Designing a minibinder against bacterial ribosomal protein bS6

The target is bS6, a protein of the small subunit of the bacterial ribosome. The site spans the face of its beta sheet, a neighbouring loop and a helix rich in charged residues.

Target sequence: MSVRKYELLFIVRPTLSDQEVAAFIEQVKGHIGNVGATLTQVQNLGRRQLAYEIDHVREGTYVLMHFEGNGVEIAELDRRLRVSDAVLRHIIIRIDEELKRAERMKRRRQRKAARRARAASRPAREGAKGKGGGGEEKA

Starting binder, 64 residues with three helices: SEEEAERLMREAQEAMESGDISAIRRQMRRMKEYLEENPDPGAERLRRLFRIMQLEFGIEIPEQ

Co-folded model of the target and the binder:
């Protein structure tokens, strides 16, 4: 049930034509399916100059993919990309932990706001001595 | 703000063009701090640039 989200970003060598890049992208999509992961997004980010030379090249085609899995697929996918002659560099990043952290902090803020709203909407404590003061500690 | 994100992108691009690793690492740190404070989709372009920089400089994959 615990689904993890990943971002794969890789650079295709400049020796591949546009047609060869498209075919290779399809191969990588196949690898993702073969390892049991679920592809959710593919973007060809286009040809781009590298900040510095890698393996005697300064240019390549950047491709971004998002996929979902349970984590066991990553080592195999990484290995297949590492041995591919078409890939200059690749990186796989787990992105759902960042989203979960942000959501937890958002829920904490919402819980605080709901508590404040509930306190503000309960004037039934007619003339209660200022017990409700100081609800805003830190940002 | 969108202005802050755009400024960070320009500064990061300048650092990459300079080839100065210390400047690049410094800009990546600033971008990471901004993205942690601004998780909303409005920073999507900055987040993508940050990932590209991670790829080019070999930032390790987060622990699983």
């Amino acid at each position: 049930m615990s689904v993890r989200k990943y971002e794969l970003l890789f650079i295709v060598r400049p020796t591949l034509s546009d047609q060869e890049v498209a075919a290779f992208i399809e191969q990588v999509k196949g690898h993702i399916g073969n390892v049991g992961a679920t592809l959710t997004q593919v973007q060809n980010l286009g040809r781009r100059q590298l900040a510095y030379e890698i393996d005697h090249v300064r240019e390549g085609t950047y491709v971004l993919m998002h996929f979902e899995g349970n984590g066991v697929e990553i080592a195999e996918l990484d290995r297949r990309l590492r041995v591919s002659d078409a890939v200059l560099r690749h990186i796989i990043i787990r992105i759902d932990e960042e989203l979960k952290r942000a959501e937890r902090m958002k829920r904490r803020r919402q819980r605080k706001a709901a508590r404040r709203a509930r306190a503000a909407s309960r004037p039934a404590r007619e003339g209660a001595k200022g017990k409700g003061g100081g609800g805003e500690e830190k940002a | 703000s969108e202005e802050e994100a755009e400024r960070l992108m320009r500064e990061a691009q300048e650092a990459m063009e300079s080839g100065d690793i210390s400047a690049i690492r410094r800009q990546m740190r600033r971008m990471k701090e901004y993205l942690e404070e601004n998780p909303d989709p409005g920073a999507e372009r900055l987040r993508r640039l940050f990932r590209i920089m991670q790829l080019e400089f070999g930032i390790e994959i987060p622990e699983q």

All structures and outcomes here are computed rather than measured, so every statement about binding is a prediction from a modelled interface.

At the start, most contacts come from the binder's third helix. Its Leu55 lies against the target's sheet, its Glu56 hydrogen-bonds to the target loop at Ala51 and Tyr52, and its Arg51 pairs with target Glu7 and Glu98. Each step mutates the best design so far, called the template, and is compared with it.

The first step, G58R/E60Y, is expected to enhance affinity. Both positions lie in the loop after helix 3 and previously had no lasting target contact. Arg58 now grazes target His90, while Tyr60 still finds no steady partner, so the contacts explain little of the gain. Both mutations enter the template.

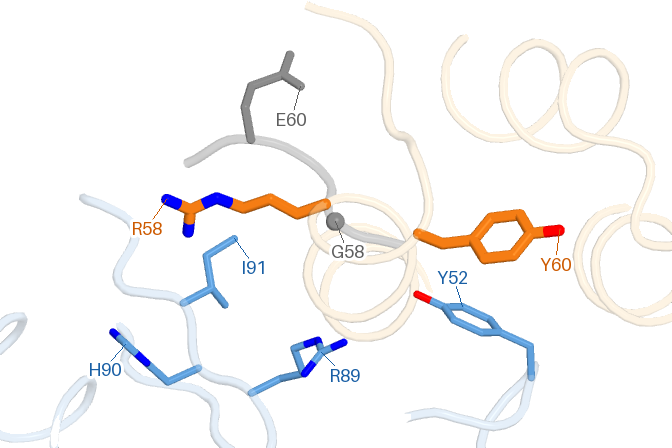
G58R/E60Y near target Tyr52, Arg89, His90 and Ile91, with old side chains in gray, new ones in orange and target residues in blue. Each close-up shows one of several predicted models, with close polar atoms joined by dashes; the text counts only contacts that most of the models share.

With D40T/Q54F, predicted affinity decreases. In the template, loop residue Asp40 has no stable contact, and Gln54 on helix 3 brushes target Ile91 and Ile93. An aromatic ring may be too bulky or rigid for that hydrophobic patch, but the variant cannot be placed reliably enough to tell.

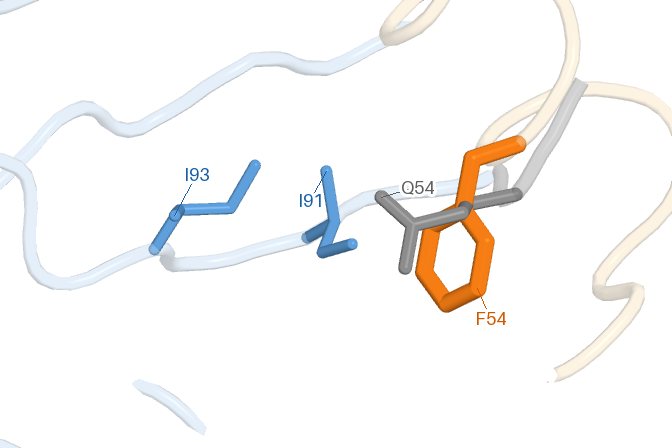
Q54F beside target Ile91 and Ile93.

E37F/N38Y/P39M/I59Q scores below the template. Binder Glu37 and Asn38, where helix 2 ends, lightly touch target Arg109, binder Pro39 rests on target Ala102, and binder Ile59 has no regular partner. The new contacts are uncertain. Removing an acid near a basic helix, or a proline that shapes the loop, could each contribute.

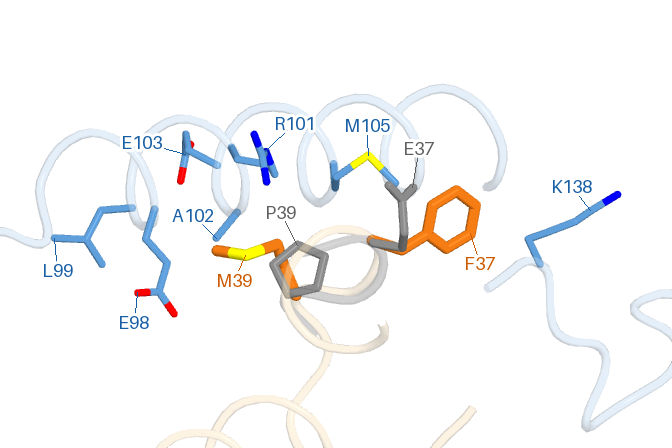
P39M and E37F overlaid on the template's pose, near target Glu98, Arg101, Ala102 and Met105.

The modelled interaction gets weaker with D40N/R58M, which has no dependable pose. Of these two binder loop residues, only Arg58 reaches the target, just touching His90. So light a contact does not readily account for the loss.

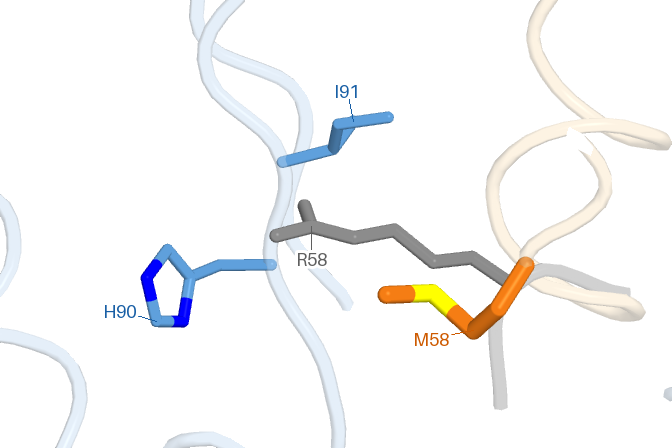
R58M overlaid on the template's pose, with target His90 and Ile91.

P39M/Q54R is expected to reduce affinity. It replaces the proline on target Ala102 and introduces a charge beside target Ile91 and Ile93. Nonpolar side chains offer little to an arginine, though the variant's placement is uncertain and either mutation could be responsible.

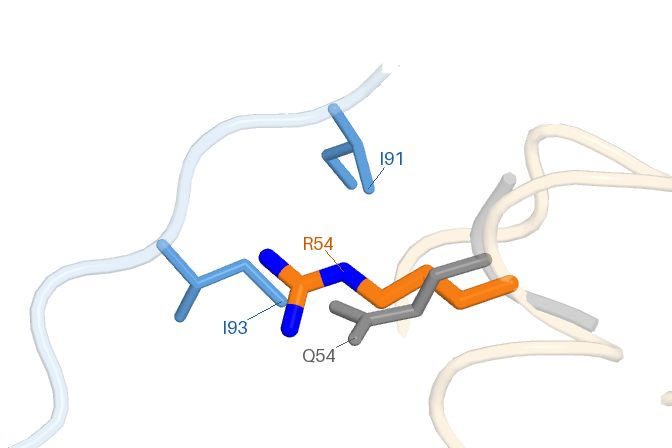
Q54R next to target Ile91 and Ile93.

R51Q/Q54K scores far below the template and yields no trustworthy pose. Binder Arg51 forms salt bridges with target Glu7 and Glu98, which neutral glutamine cannot keep. Their loss is a plausible cause, perhaps compounded by a lysine facing the target's two isoleucines.

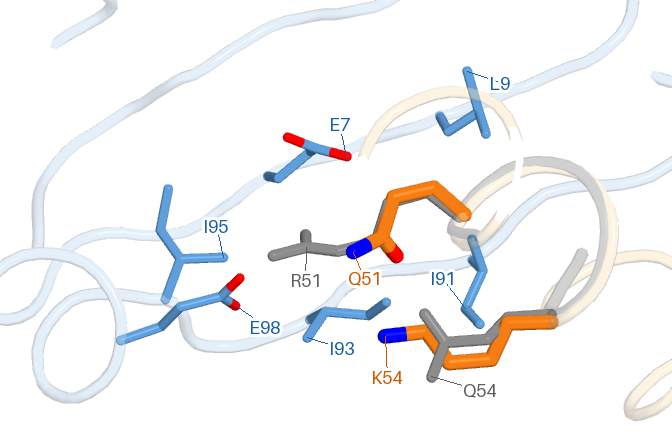
R51Q/Q54K overlaid on the template's pose, with target Glu7, Ile91, Ile93 and Glu98.

After E4S/D40G/L55E/Y60F, predicted affinity decreases sharply. Only Leu55 among these binder residues has steady contacts, nestling among target Leu9, Ile11, Tyr62, Arg89, His90 and Ile91. Burying a carboxylate in this largely hydrophobic pocket should be costly. That makes L55E the leading suspect, although the new contacts are unresolved.

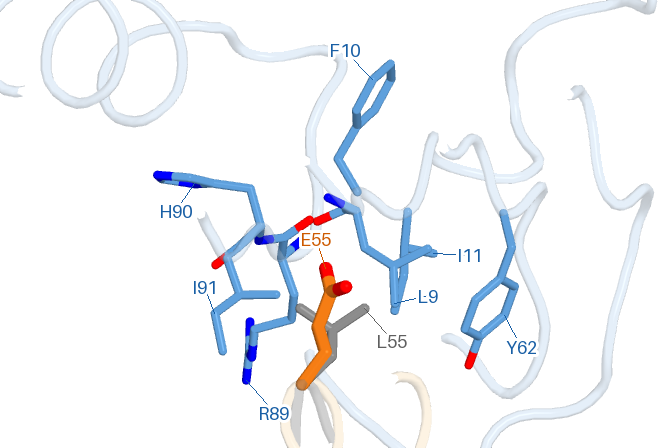
L55E overlaid on the template's pose, among target Leu9, Ile11, Tyr62 and Ile91.

R48Y/E56M, both in helix 3, makes the modelled interaction much weaker. Binder Arg48 hydrogen-bonds to target Gln43 and leans on target Leu45. Binder Glu56 hydrogen-bonds to the target's Ala51 backbone and Tyr62, and through its own backbone to target Tyr52. No reliable pose emerges, but methionine is a poor substitute for a carboxylate as an acceptor, which probably accounts for part of the drop.

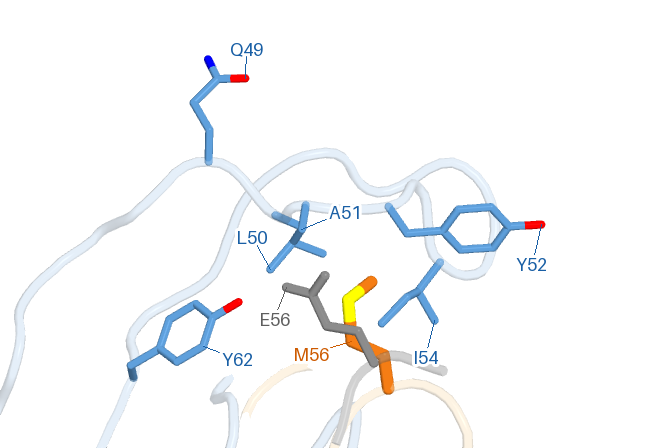
E56M with target Leu50, Ala51, Tyr52 and Tyr62.

Predicted affinity decreases for P39F/R51N/I59L/Y60V. Binder positions 59 and 60 have no persistent contacts, whereas Pro39 and Arg51 both meet the target. Asparagine is short and uncharged, so losing the salt bridges to target Glu7 and Glu98 may matter, though the variant's geometry is unclear.

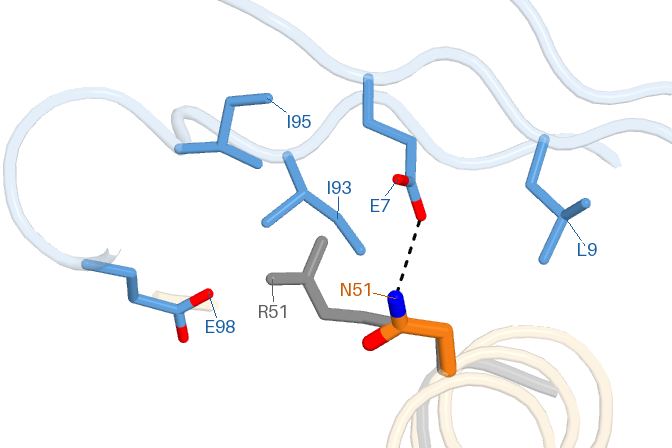
R51N near target Glu7, Ile93 and Glu98.

M16Q/L55N is expected to reduce affinity greatly. Two nonpolar binder residues become amides: Met16 on helix 1, which rests against target Ala51, and Leu55 in the sheet pocket. With no credible pose to inspect, the likely explanation is lost hydrophobic packing at one or both sites.

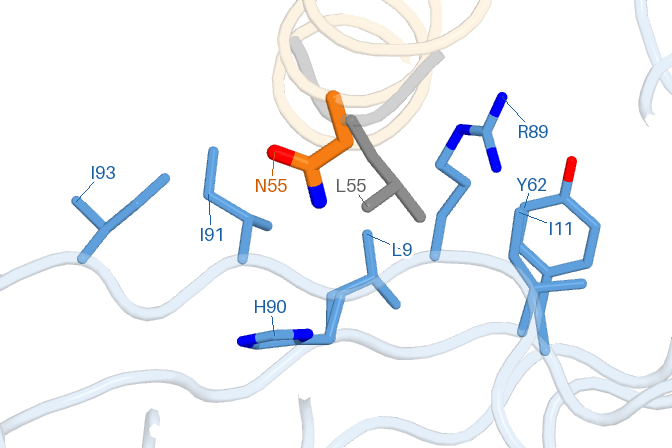
L55N overlaid on the template's pose, with target Leu9, Ile11, Tyr62 and Ile91.

With E4K/N38K/L55M/E56K, the modelled interaction gets far weaker, and the binder's position becomes uncertain. Lysine at 56 cannot accept the hydrogen bonds that glutamate does, and lysine at 38 may repel target Arg109. Methionine keeps position 55 nonpolar but alters its shape, while binder Glu4 has no steady contact to lose.

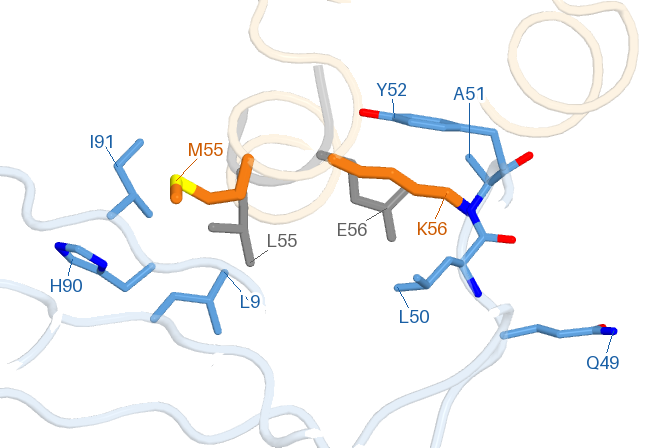
L55M and E56K overlaid on the template's pose, with target Leu9, Ala51, Tyr52 and Ile91.

E3N/Q54N scores below the template. Binder Glu3, on helix 1, makes no lasting contact, and shortening binder Gln54 may withdraw it from target Ile91 and Ile93. That contact is marginal and the new pose doubtful, so the explanation is tentative.

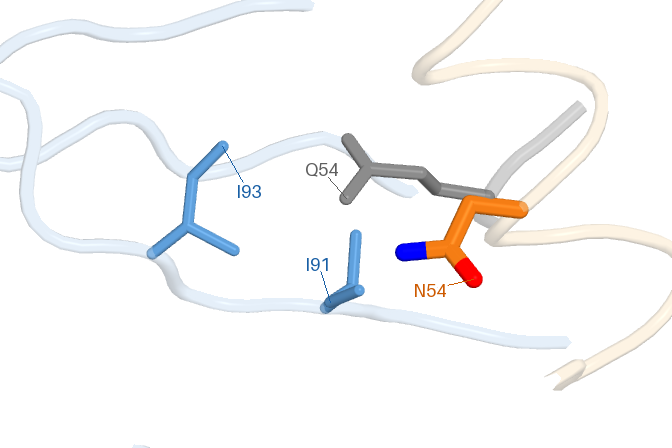
Q54N alongside target Ile91 and Ile93.

Predicted affinity increases with Q13E/E36Q. Position 13 on helix 1 remains without a steady partner, and position 36 on helix 2 skims target Arg101 both before and after. Elsewhere, binder Leu55 gains a backbone hydrogen bond to target Arg89, and binder Glu56 gains packing against target Leu50, suggesting an indirect effect on how the binder sits. This variant becomes the template.

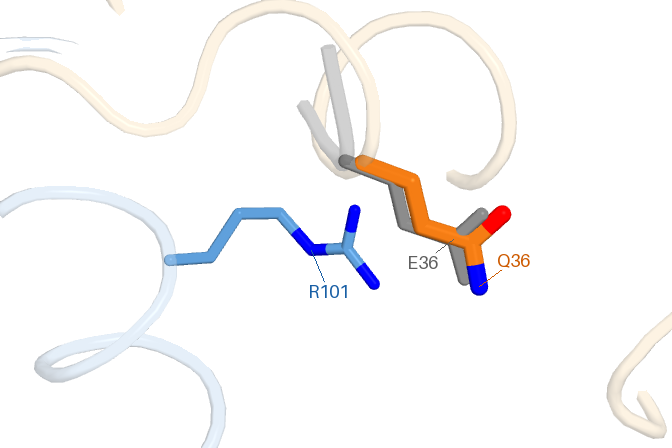
E36Q near target Arg101.

L55N/F57L scores far below the new template and cannot be placed with confidence. Binder Phe57, at the end of helix 3, lies against target Ala51 and Tyr52, and leucine offers them a smaller, nonaromatic surface. This is also the second large loss involving L55N, which points to the polar side chain in the pocket.

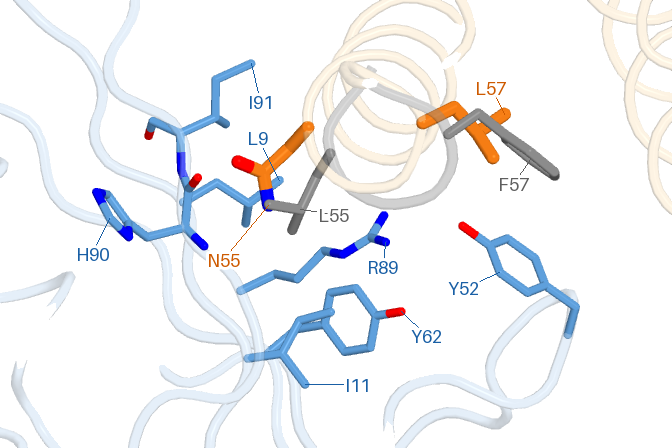
L55N/F57L overlaid on the template's pose, with target Leu9, Ile11, Tyr52 and Tyr62.

R51T/L55I/E56L/F57L brings a steep decrease in predicted affinity. In helix 3 it removes the charge that pairs with target Glu7 and Glu98, reshapes the pocket residue, and takes away the carboxylate and ring that meet the target loop. The new contacts are unknown, but hydrophobicity alone seems unable to replace these interactions.

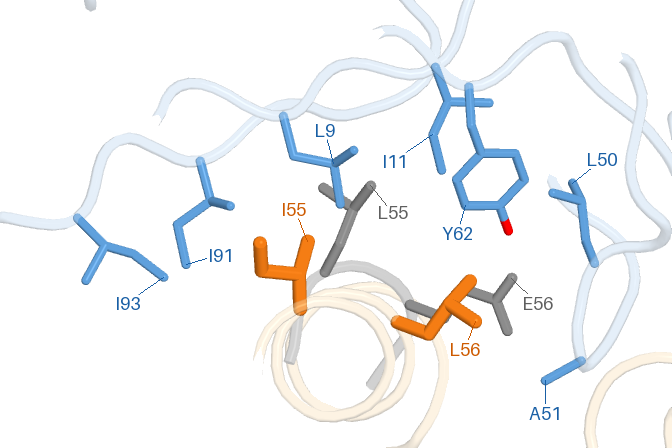
E56L and L55I among target Leu9, Ile11, Leu50, Ala51 and Tyr62.

The modelled interaction gets stronger with P39D/D40G/Q54M/E63P. Where binder Pro39 rested on target Ala102, Asp39 lies against target Met105 and forms a salt bridge with target Arg109. Binder Met54 packs against target Ile91 and Ile93, which glutamine only brushed. The binder's Gly40 and Pro63, at loop positions that lacked steady contacts, graze target Arg109 and Arg94 respectively. Binder Arg47 also gains contact with target Glu98, while binder Arg51 loses its packing on target Ile93.

An acid facing the basic helix and a flexible nonpolar chain over the isoleucines both make chemical sense, but neither is tested alone. All four mutations are carried forward.

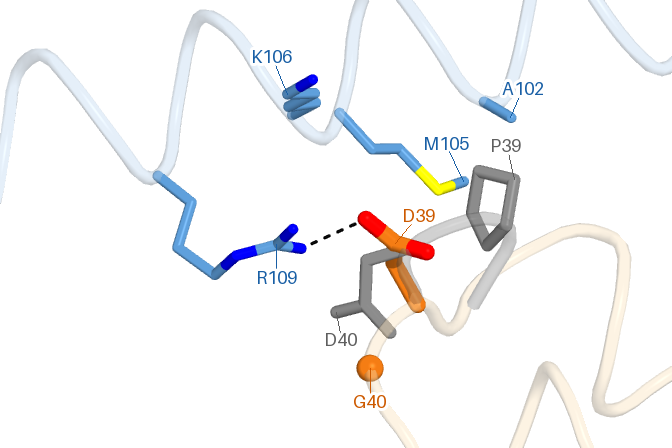
P39D and D40G with target Ala102, Met105, Lys106 and Arg109, the previous binder overlaid on the new pose.

R26A/G42A leaves predicted affinity essentially unchanged. These positions, in binder helices 2 and 3, have no consistent target contact before or after, which fits the result. The template stays as it is.

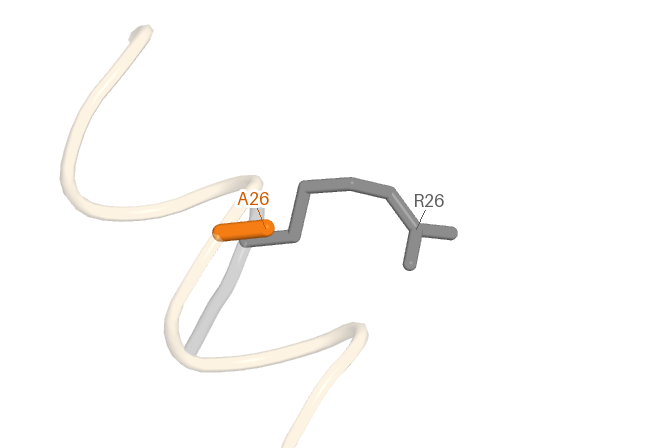
R26A, with no target residue close enough to draw.

D39S/L55F is expected to reduce affinity substantially. Serine cannot keep the salt bridge from binder Asp39 to target Arg109, and phenylalanine may overfill the pocket that holds binder Leu55. The variant has no reliable pose, and the two effects cannot be separated.

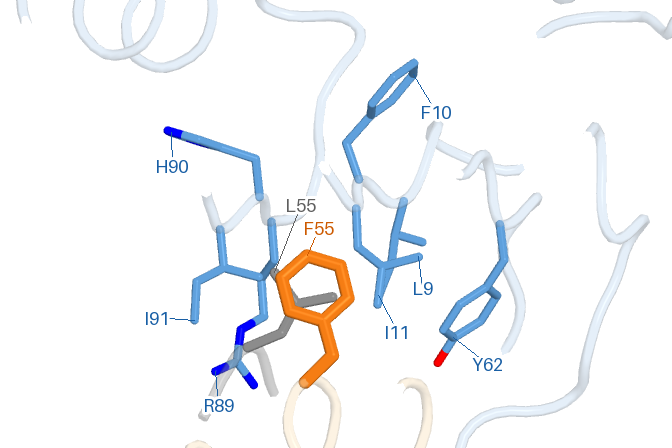
L55F among target Leu9, Ile11, Tyr62, Arg89 and Ile91.

The best design overall carries Q13E/E36Q/P39D/D40G/Q54M/G58R/E60Y/E63P. It scores far above the starting binder, and its interface is predicted with moderate confidence.

Final sequence: SEEEAERLMREAEEAMESGDISAIRRQMRRMKEYLQENDGPGAERLRRLFRIMMLEFRIYIPPQ

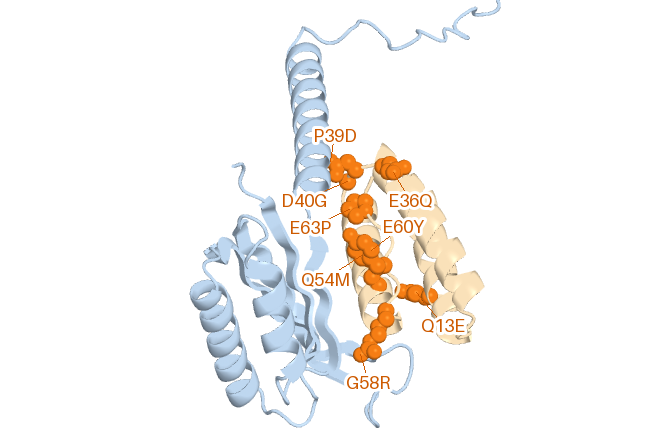
The final complex, with the target in pale blue, the binder in pale orange and side chains that differ from the start as orange spheres.

The predictions favor a binder whose third helix carries the interface. Its core is leucine at 55 in the pocket around target Leu9, Ile11, Tyr62 and Ile91, glutamate at 56 hydrogen-bonding to target Ala51 and Tyr62, and arginine at 51 pairing with target Glu7 and Glu98. Binder Met16 and Phe57 add nonpolar contact with the target loop, and binder Arg48 and Ile52 rest on the sheet. At the edges, the favored combination includes methionine at 54 over target Ile91 and Ile93, and aspartate at 39 facing target Arg109. Binder Arg58 is retained but lies close to the like charge of target Arg89, so its value is unclear.

The predictions argue against polar, charged or differently shaped residues at 55, removing the carboxylate at 56, neutralizing 51, and placing phenylalanine, asparagine or a basic residue at 54. Since every step changes several residues, these preferences are inferred from combinations. The clearest pattern is that every variant replacing binder Leu55 or Glu56 shows a large loss in predicted affinity.